Designing a minibinder for a HigA family antidote protein

The target is a HigA family addiction module antidote protein from Puniceicoccaceae.

Target sequence: MTHKTHLPIDPPGTILLEEYLEPMGLTQKEVAEATGIAYVRFNEIIKGKRRINAEYSIRLGRYFGQHESFWQQMQADTDLRRIQAEKGPQIAREVRPARELASAR

Starting minibinder: SIKEKLKETLEAIEKSEDAGSAPYSIVAIHLRNALDRIDEGKPAISEFGKEAFKARLEKLEKIVPNTEVGKKLKELIEMLDKQ

Predicted starting complex, target first:
């Protein structure tokens, strides 16, 4: 049985590194320079230490030919999956849909 | 027609019991990106993004080849290969 040890949720930095930079033969330094993102901040994005905000999403989307929201959506997906894994059942117990509450009255 | 196939594939993914899993959600993000680009008057996929897009479609298709999602993915991959 084999599995990837570093991709349980597919963080956006991992996707960026493994699916874009590595297959295209691009270095982090080259992409940071081309996108205008400081190298230290770009490296932090790759390592998962810095979230992709709207500005970074616009810069990365323009560089890779993606809609400006693409990377921000990848970031939001990761955030949502992490919180669902950590707190999903608790939140489901605590919060009822408004439509159900209205119907029950 | 590519727009219609993208929409059909996205719908199939969203209806799947596994829609919340990373393989499905990542493909959904790619499909939404392509649809958003078309709505802006751009080609669905940029030349830079084409191989990453195809790789994600193929990865999911290999996982679920005999499902509605898998069939739609195969059709989409074939359309991309013809261009």
């Amino acid at each position: 049985m084999t599995h990837k040890t570093h991709l349980p949720i597919d963080p956006p930095g991992t996707i960026l590194l493994e699916e874009y930079l590595e297959p295209m033969g691009l270095t982090q330094k080259e992409v940071a320079e081309a996108t205008g993102i400081a190298y230290v901040r770009f490296n932090e994005i790759i390592k998962g230490k810095r979230r992709i905000n709207a500005e970074y999403s616009i810069r990365l989307g323009r560089y890779f030919g993606q809609h400006e929201s693409f990377w921000q959506q990848m970031q939001a997906d990761t955030d949502l999956r992490r919180i669902q894994a950590e707190k999903g059942p608790q939140i489901a117990r605590e919060v009822r849909p408004a439509r159900e509450l209205a119907s029950a009255r | 027609s590519i727009k219609e196939k993208l929409k059909e594939t996205l719908e199939a993914i969203e209806k799947s019991e596994d829609a919340g899993s990373a393989p499905y959600s990542i493909v959904a993000i790619h499909l939404r990106n392509a649809l958003d680009r078309i709505d802006e008057g751009k080609p669905a996929i940029s030349e830079f993004g084409k191989e990453a897009f195809k790789a994600r479609l193929e990865k999911l298709e290999k996982i679920v080849p005999n499902t509605e999602v898998g069939k739609k993915l195969k059709e989409l991959i074939e359309m991309l290969d013809k261009q």

Every structure and binding outcome here is a computational prediction, and none comes from an experiment.

1. What happens when the starting binder has tyrosine in place of His30 and lysine in place of Arg37? Prediction: The pair is computed to be favorable and becomes the baseline. Both replacements lie in helix 2. His30 packs against the target's Phe70; Tyr30 keeps that contact, reaches Met74 and hydrogen bonds to the target's Tyr20. Lys37 trades arginine's hydrogen bond to the target's Gly65 backbone for packing against His67. A ring with a polar tip plausibly suits the aromatic patch, but neither replacement can be credited separately.

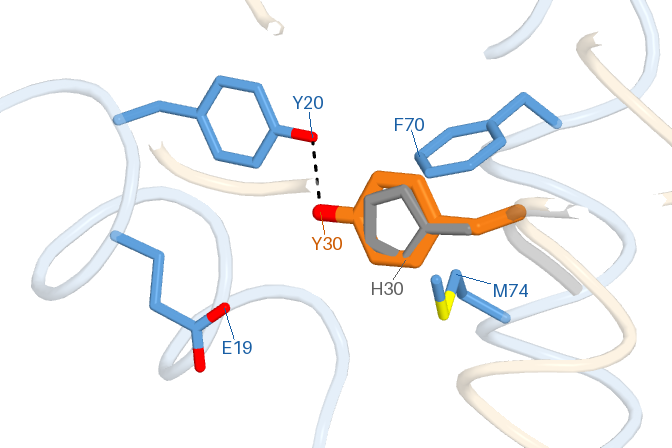
Tyrosine (orange) in place of the binder's His30 (gray), with the target's Glu19, Tyr20, Phe70 and Met74 (blue). Each close-up shows one of several predicted models, with close polar atoms joined by dashes; a bond that most other predictions lack is treated as absent in the text.

2. How does the binder fare with phenylalanine in place of Asp36 and tyrosine in place of Phe48? Prediction: This step is predicted to weaken binding, so the baseline stays. Phe36, in helix 2, packs against the target's His67 as aspartate does, but the binder's Lys37 and Glu40 lose touch with that histidine. Phe48, in a loop, nestles among the target's Met24, Leu26, Tyr63 and Phe64, whereas Tyr48 retains only Met24. Crowding near His67 or a hydroxyl in a nonpolar pocket could be responsible.

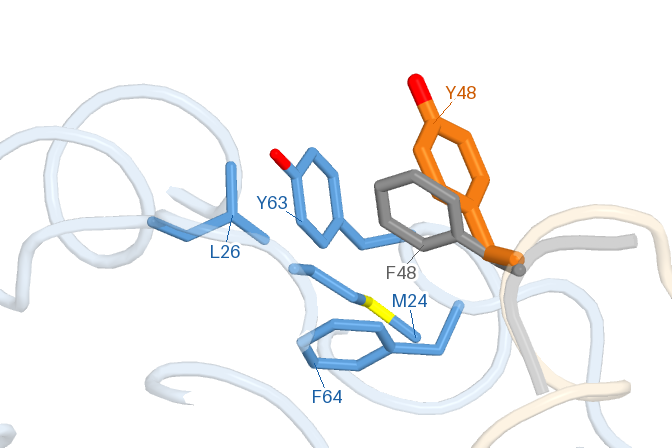
Tyrosine in place of the binder's Phe48, with the target's Met24, Leu26, Tyr63 and Phe64.

3. What follows from phenylalanine in place of Tyr30 and tyrosine in place of Glu40? Prediction: The pair is computed to be strongly unfavorable and is dropped. The variant has no reliable modelled pose, so its contacts are unknown. Phenylalanine lacks the hydroxyl for bonding to the target's Tyr20, and Glu40, in helix 2, is a hydrogen bond partner of the target's His67. Either change may matter.

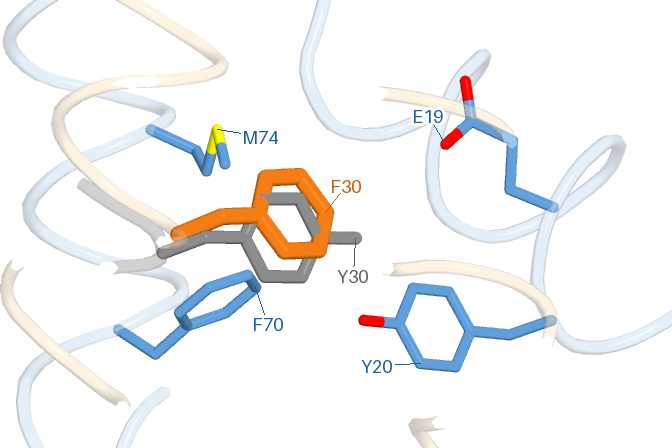
Phenylalanine in place of the binder's Tyr30, with the target's Glu19, Tyr20, Phe70 and Met74.

4. What does serine in place of Asn33 do? Prediction: It is predicted to strengthen binding greatly and enters the baseline. Midway along helix 2, Asn33 packs against the target's Gln66, His67 and Phe70 and hydrogen bonds to the His67 backbone. Serine keeps the bond and the Phe70 contact with less bulk, while the binder's Lys59 gains a salt bridge to the target's Glu19. The smaller side chain may let the helix settle more comfortably.

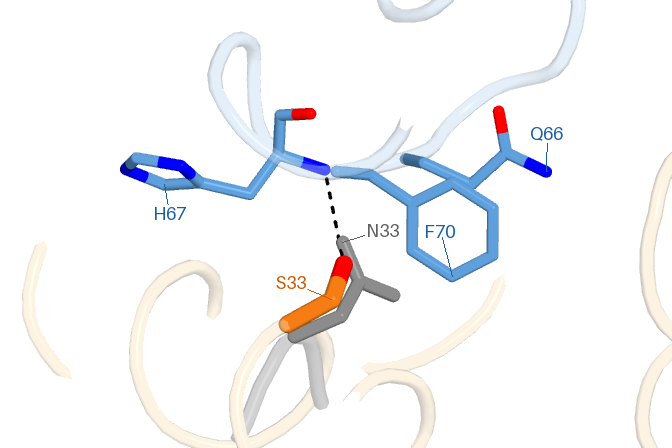
Serine in place of the binder's Asn33, with the target's Gln66, His67 and Phe70.

5. What is the effect of tryptophan in place of Ile26 and leucine in place of Tyr30? Prediction: Binding is predicted to weaken, and neither is kept. Trp26, in helix 2, retains isoleucine's packing against the target's Asp10 and Met74, adds Ile15 and hydrogen bonds to Asp77. Leu30, however, touches only the target's Phe70, giving up Met74 and the bond to Tyr20. The binder's Ser25 also loses its bond to Asp77, and Arg56 its salt bridge to Asp10. These losses seem to outweigh the gains.

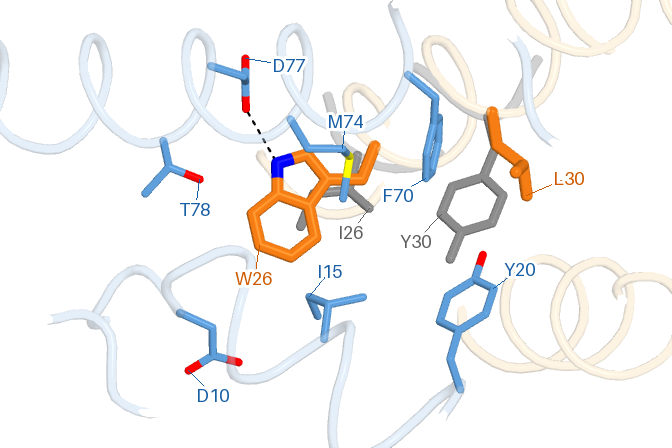
Tryptophan and leucine in place of the binder's Ile26 and Tyr30, with the target's Asp10, Ile15, Tyr20, Phe70, Met74 and Asp77.

6. How about tyrosine in place of Pro23 and serine in place of Ile29? Prediction: The combination is computed to be highly unfavorable, leaving the baseline unchanged. No dependable binding geometry emerges. Pro23, early in helix 2, has no consistent target contact, but Ile29 lies against the target's Phe70, Gln73, Met74 and Asp77. Serine would remove much of that packing, a likely cause, although losing proline could also alter the helix.

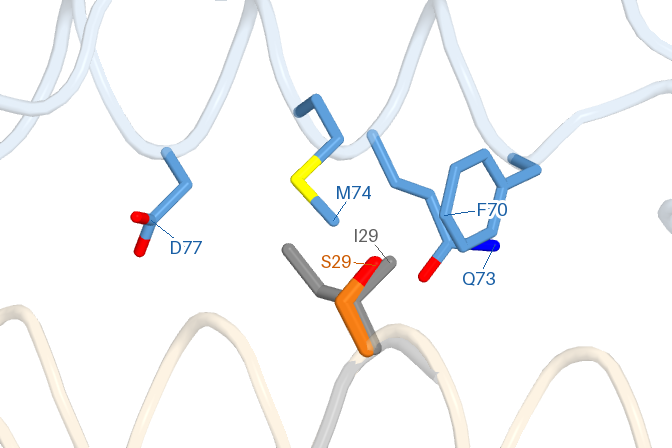
Serine in place of the binder's Ile29, overlaid on the baseline pose with the target's Phe70, Gln73, Met74 and Asp77.

7. What comes of tryptophan in place of Tyr30 and serine in place of Asp36? Prediction: This step is predicted to weaken binding sharply and is set aside. Trp30 packs against the target's Tyr20 and Phe70 but loses tyrosine's hydrogen bond and Met74 contact. Ser36 still touches the target's His67. The binder's Ile26 and Lys37 lose contacts with Asp10 and Gly65, respectively. Each setback involving position 30 removes the tyrosine hydroxyl, suggesting that it matters, though each includes another replacement.

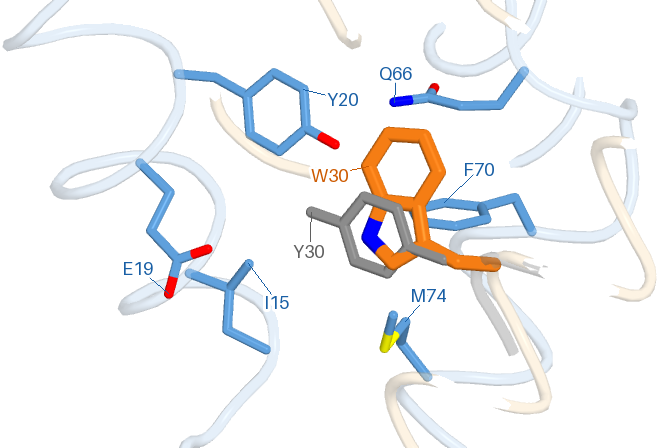
Tryptophan in place of the binder's Tyr30, with target residues including Tyr20, Phe70 and Met74.

8. What results from arginine in place of Ser25 and tyrosine in place of Phe48? Prediction: The pair is computed to be unfavorable, and the baseline stands. In helix 2, Arg25 exchanges serine's hydrogen bond to the target's Asp77 for a salt bridge, but brings positive charge close to the target's Arg81. Tyr48 this time keeps its packing against the target's Met24, Tyr63 and Phe64 and hydrogen bonds to Tyr63. Charge repulsion or the cost of burying a hydroxyl may offset the new bonds.

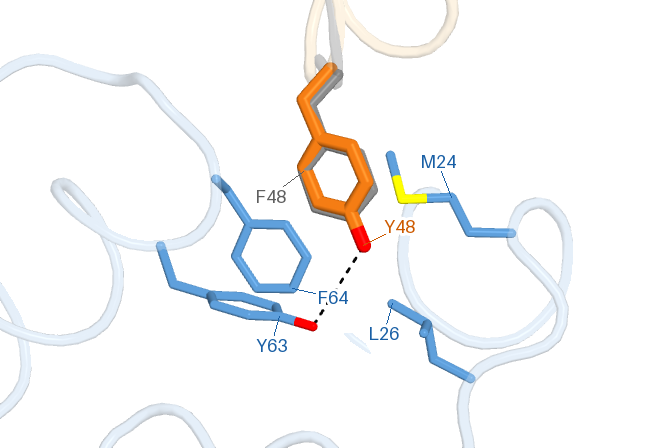
Tyrosine in place of the binder's Phe48, with the target's Met24, Leu26, Tyr63 and Phe64.

9. How does valine in place of Ala52 affect the complex? Prediction: It is predicted to weaken binding substantially and is not adopted here. Either side chain packs from helix 3 against the target's Tyr20. With valine, the binder's Ser46 loses packing against the target's Gly65, and Phe48 against Tyr63. In this baseline, the added bulk may shift the preceding loop without finding new partners.

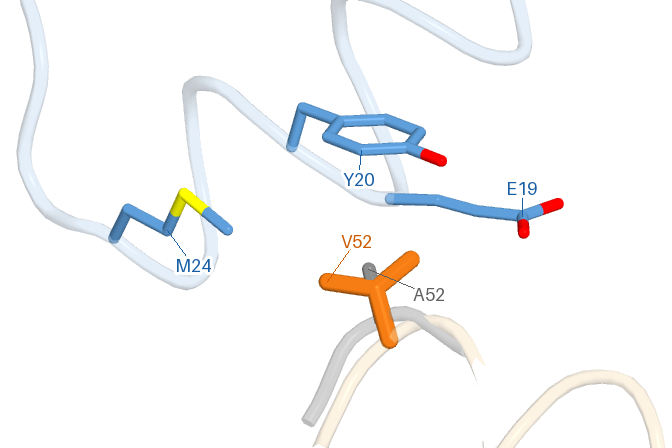
Valine in place of the binder's Ala52, with the target's Glu19, Tyr20 and Met24.

10. What about tyrosine in place of Ala22? Prediction: The replacement is computed to be very unfavorable and is discarded. At the start of helix 2, alanine touches the target's Arg81. Tyrosine also reaches Leu7, Pro8, Ile9 and Asp10, hydrogen bonding to Pro8 and Asp10. Meanwhile, the binder's Ile26 loses the target's Asp10, and Lys37 its bond to the Gly65 backbone. The ring might displace the helix, but the contacts do not explain so large a setback.

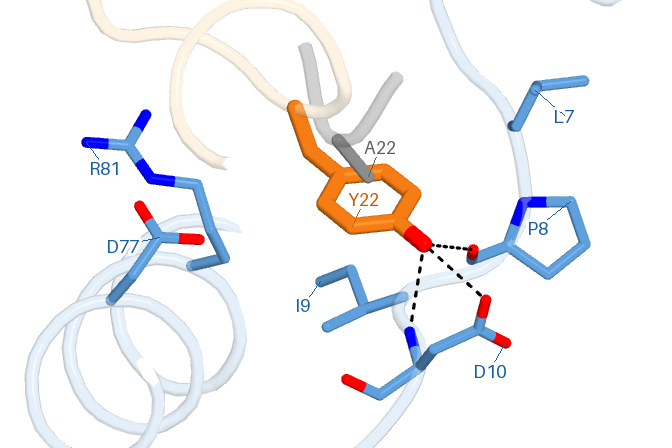
Tyrosine in place of the binder's Ala22, with the target's Leu7, Pro8, Ile9, Asp10 and Arg81.

11. What happens with valine in place of Gly49 and valine in place of Ala52? Prediction: Together they are predicted to strengthen binding, and both join the baseline. Gly49, in the loop, only grazes the target's Met24 and Phe64, whereas Val49 packs against Tyr20 and Phe64. Val52 now reaches the target's Glu19 and Met24 as well as Tyr20. The binder's Ile26 and Tyr30 lose contact with Asp10 and Met74, respectively. Compared with step 9, Val49 reverses the outcome, perhaps by filling a hydrophobic gap and helping seat Val52. Its effect alone is untested.

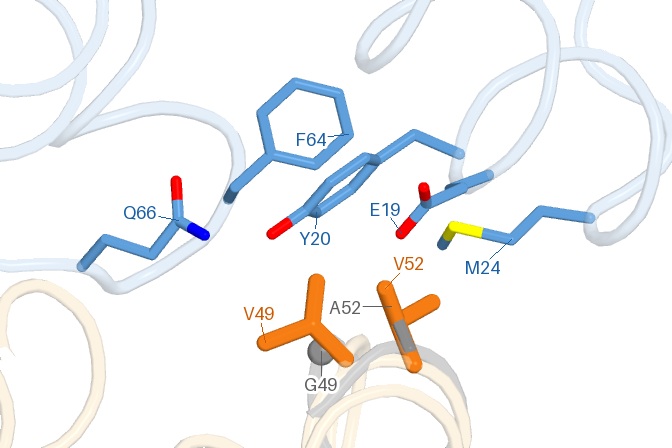
Valines in place of the binder's Gly49 and Ala52, with the target's Glu19, Tyr20, Met24 and Phe64.

12. What do methionine in place of Phe48 and tyrosine in place of Phe53 do? Prediction: The pair is computed to be about neutral, so the baseline remains. Flexible, nonpolar Met48 preserves packing against the target's Met24, Tyr63 and Phe64. In helix 3, where Phe53 has no lasting target contact, Tyr53 touches and hydrogen bonds to the target's Gln66. The binder's Tyr30 regains Met74, while Val52 loses Met24.

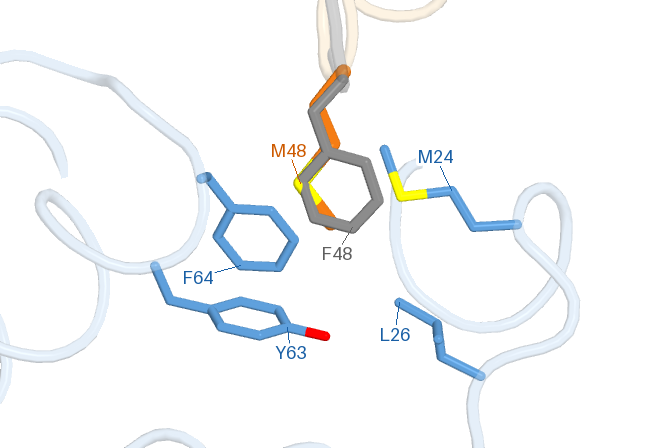
Methionine in place of the binder's Phe48, with the target's Met24, Leu26, Tyr63 and Phe64.

13. How does the design respond to valine in place of Ala22 and arginine in place of Val49? Prediction: Binding is predicted to weaken severely, and both are rejected. The complex cannot be modelled with confidence. Arginine would put a long, charged side chain where valine meets the target's Tyr20 and Phe64, and Val22 would add bulk beside the target's Arg81. Either could disrupt the fit.

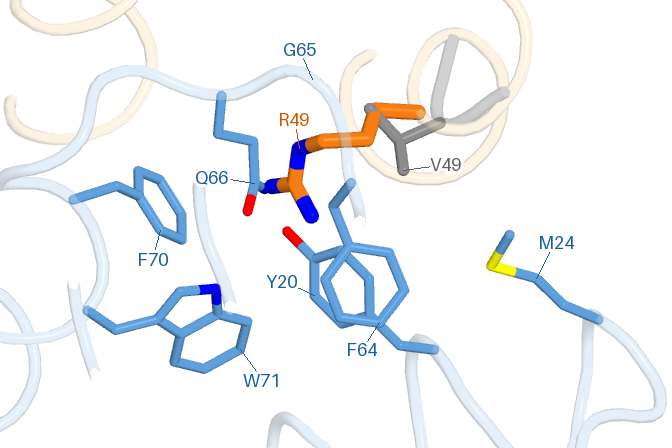
Arginine in place of the binder's Val49, overlaid on the baseline pose with target residues including Tyr20, Met24 and Phe64.

14. What follows from asparagine in place of Asp36 and methionine in place of Phe48? Prediction: Computed binding barely changes, and the baseline is retained. Asn36 rests against the target's His67 just as aspartate does. Met48 again occupies phenylalanine's pocket, although the binder's Val52 loses the target's Met24. Similar shape and packing probably account for the similar outcome.

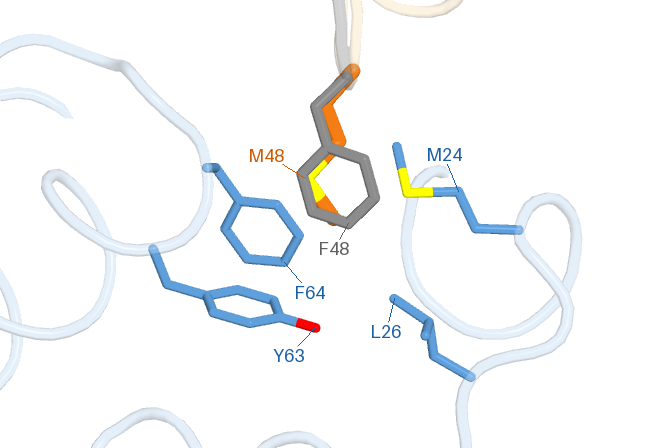
Methionine in place of the binder's Phe48, beside the target's Met24, Leu26, Tyr63 and Phe64.

15. And glutamate in place of Lys7 with methionine in place of Phe48? Prediction: This step is computed to be essentially neutral and is not carried forward. Position 7, in helix 1, makes no regular target contact with either charge. Met48 keeps the same partners, while the binder's Val49 gains the target's Gln66 and Val52 loses Met24. The pocket appears to accept a nonpolar side chain without a ring.

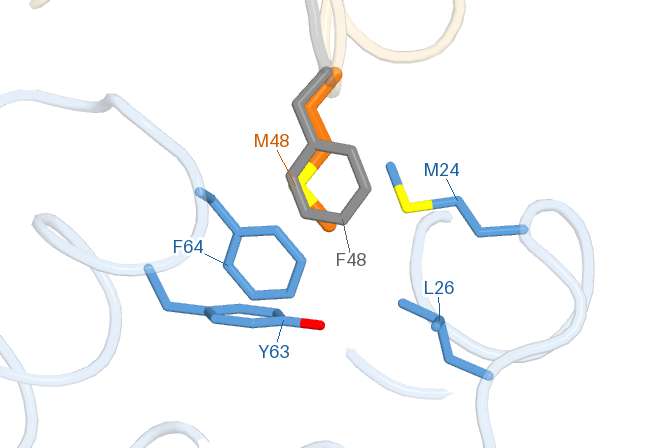
Methionine in place of the binder's Phe48, among the target's Met24, Leu26, Tyr63 and Phe64.

16. What is the effect of aspartate in place of Gly20 and asparagine in place of Asp36? Prediction: Binding is predicted to stay about level, as does the baseline. The binder's Asp20, in the loop before helix 2, keeps glycine's backbone hydrogen bond to the target's Arg81 but forms no salt bridge. Asn36 still touches the target's His67. A bond made through the backbone plausibly depends little on the side chain.

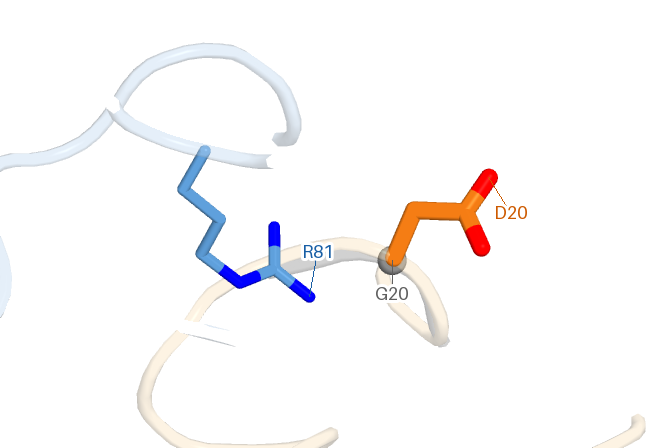
Aspartate in place of the binder's Gly20, with the target's Arg81.

17. What does asparagine in place of Asp36 do alone? Prediction: It is computed to make little difference and is left out. Packing against the target's His67 persists, and the binder's Tyr30 regains the target's Met74. Negative charge therefore seems unnecessary at position 36.

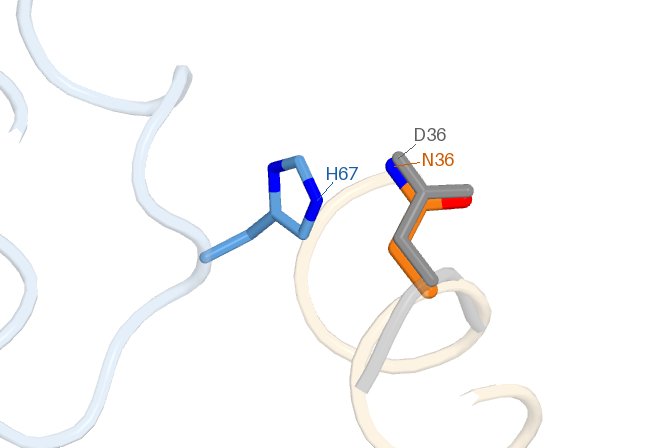
Asparagine in place of the binder's Asp36, with the target's His67.

18. What comes of leucine in place of Ser46 and leucine in place of Phe48? Prediction: The pair is computed to be strongly unfavorable, and the baseline holds. No trustworthy pose is found. Ser46, in the loop, packs against the target's Gly65 and hydrogen bonds to the Phe64 backbone, which a leucine side chain cannot do. That is a plausible cause, though branched Leu48 may also fit the pocket less well than methionine.

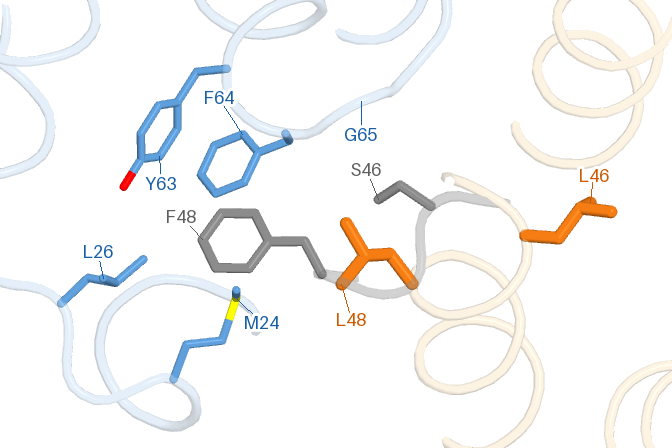
Leucines in place of the binder's Ser46 and Phe48, overlaid on the baseline pose with the target's Met24, Tyr63, Phe64 and Gly65.

19. How does tyrosine in place of Phe53 fare alone? Prediction: Binding is predicted to remain much the same, so the replacement is not kept. Tyr53 again adds packing and a hydrogen bond to the target's Gln66. The bond may merely repay the cost of separating these polar groups from water.

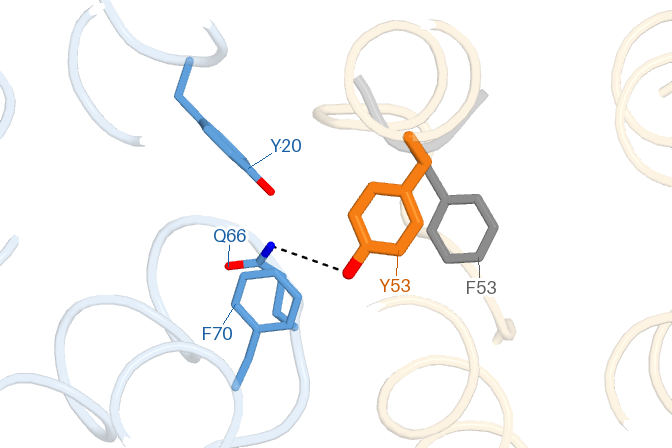
Tyrosine in place of the binder's Phe53, with the target's Tyr20, Gln66 and Phe70.

The best design overall is the baseline from step 11, carrying Tyr30, Ser33, Lys37, Val49 and Val52. It is predicted to bind far more strongly than the starting design, with a confidently modelled interface.

Final minibinder: SIKEKLKETLEAIEKSEDAGSAPYSIVAIYLRSALDKIDEGKPAISEFVKEVFKARLEKLEKIVPNTEVGKKLKELIEMLDKQ

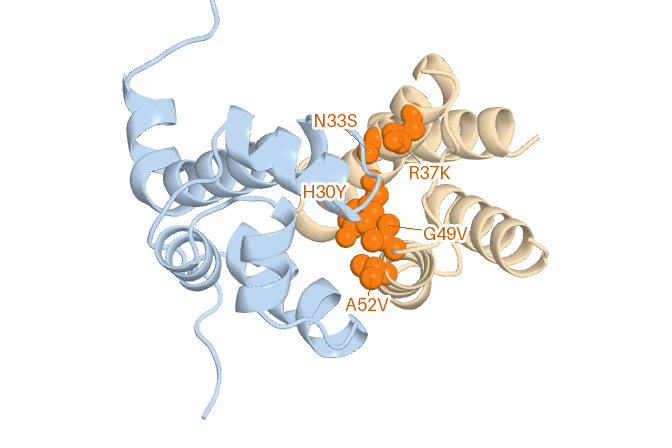
The final complex, with the target in pale blue, the binder in pale orange and side chains that differ from the start as orange spheres.

What does this target want from a binder? Along helix 2, the predictions favor nonpolar Ile26 and Ile29 against the target's Met74, with Ile29 also covering Phe70. They favor tyrosine at binder position 30, bonded to the target's Tyr20, and a small polar serine at 33, bonded to the His67 backbone. The binder's Asp36 (or asparagine), Lys37 and Glu40 surround that histidine. At the helix's other end, small Ala22 and Ser25 and the backbone of residues 20 and 21 meet the target's Arg81, with Ser25 also bonding to Asp77.

In the following loop and helix 3, the predictions favor Ser46 against the target's Phe64 backbone, phenylalanine or methionine at 48 among Met24, Tyr63 and Phe64, and valines together at 49 and 52 against Tyr20. The binder's Arg56 supplies a salt bridge to the target's Glu19.

The clearest things to avoid are tyrosine at binder position 22 and Val52 without Val49. On evidence from paired replacements only, the predictions also disfavor arginine at 25 or 49, tyrosine at 48, and the loss of Ile29, Tyr30 or Ser46. Throughout, they favor a good fit over simply adding contacts.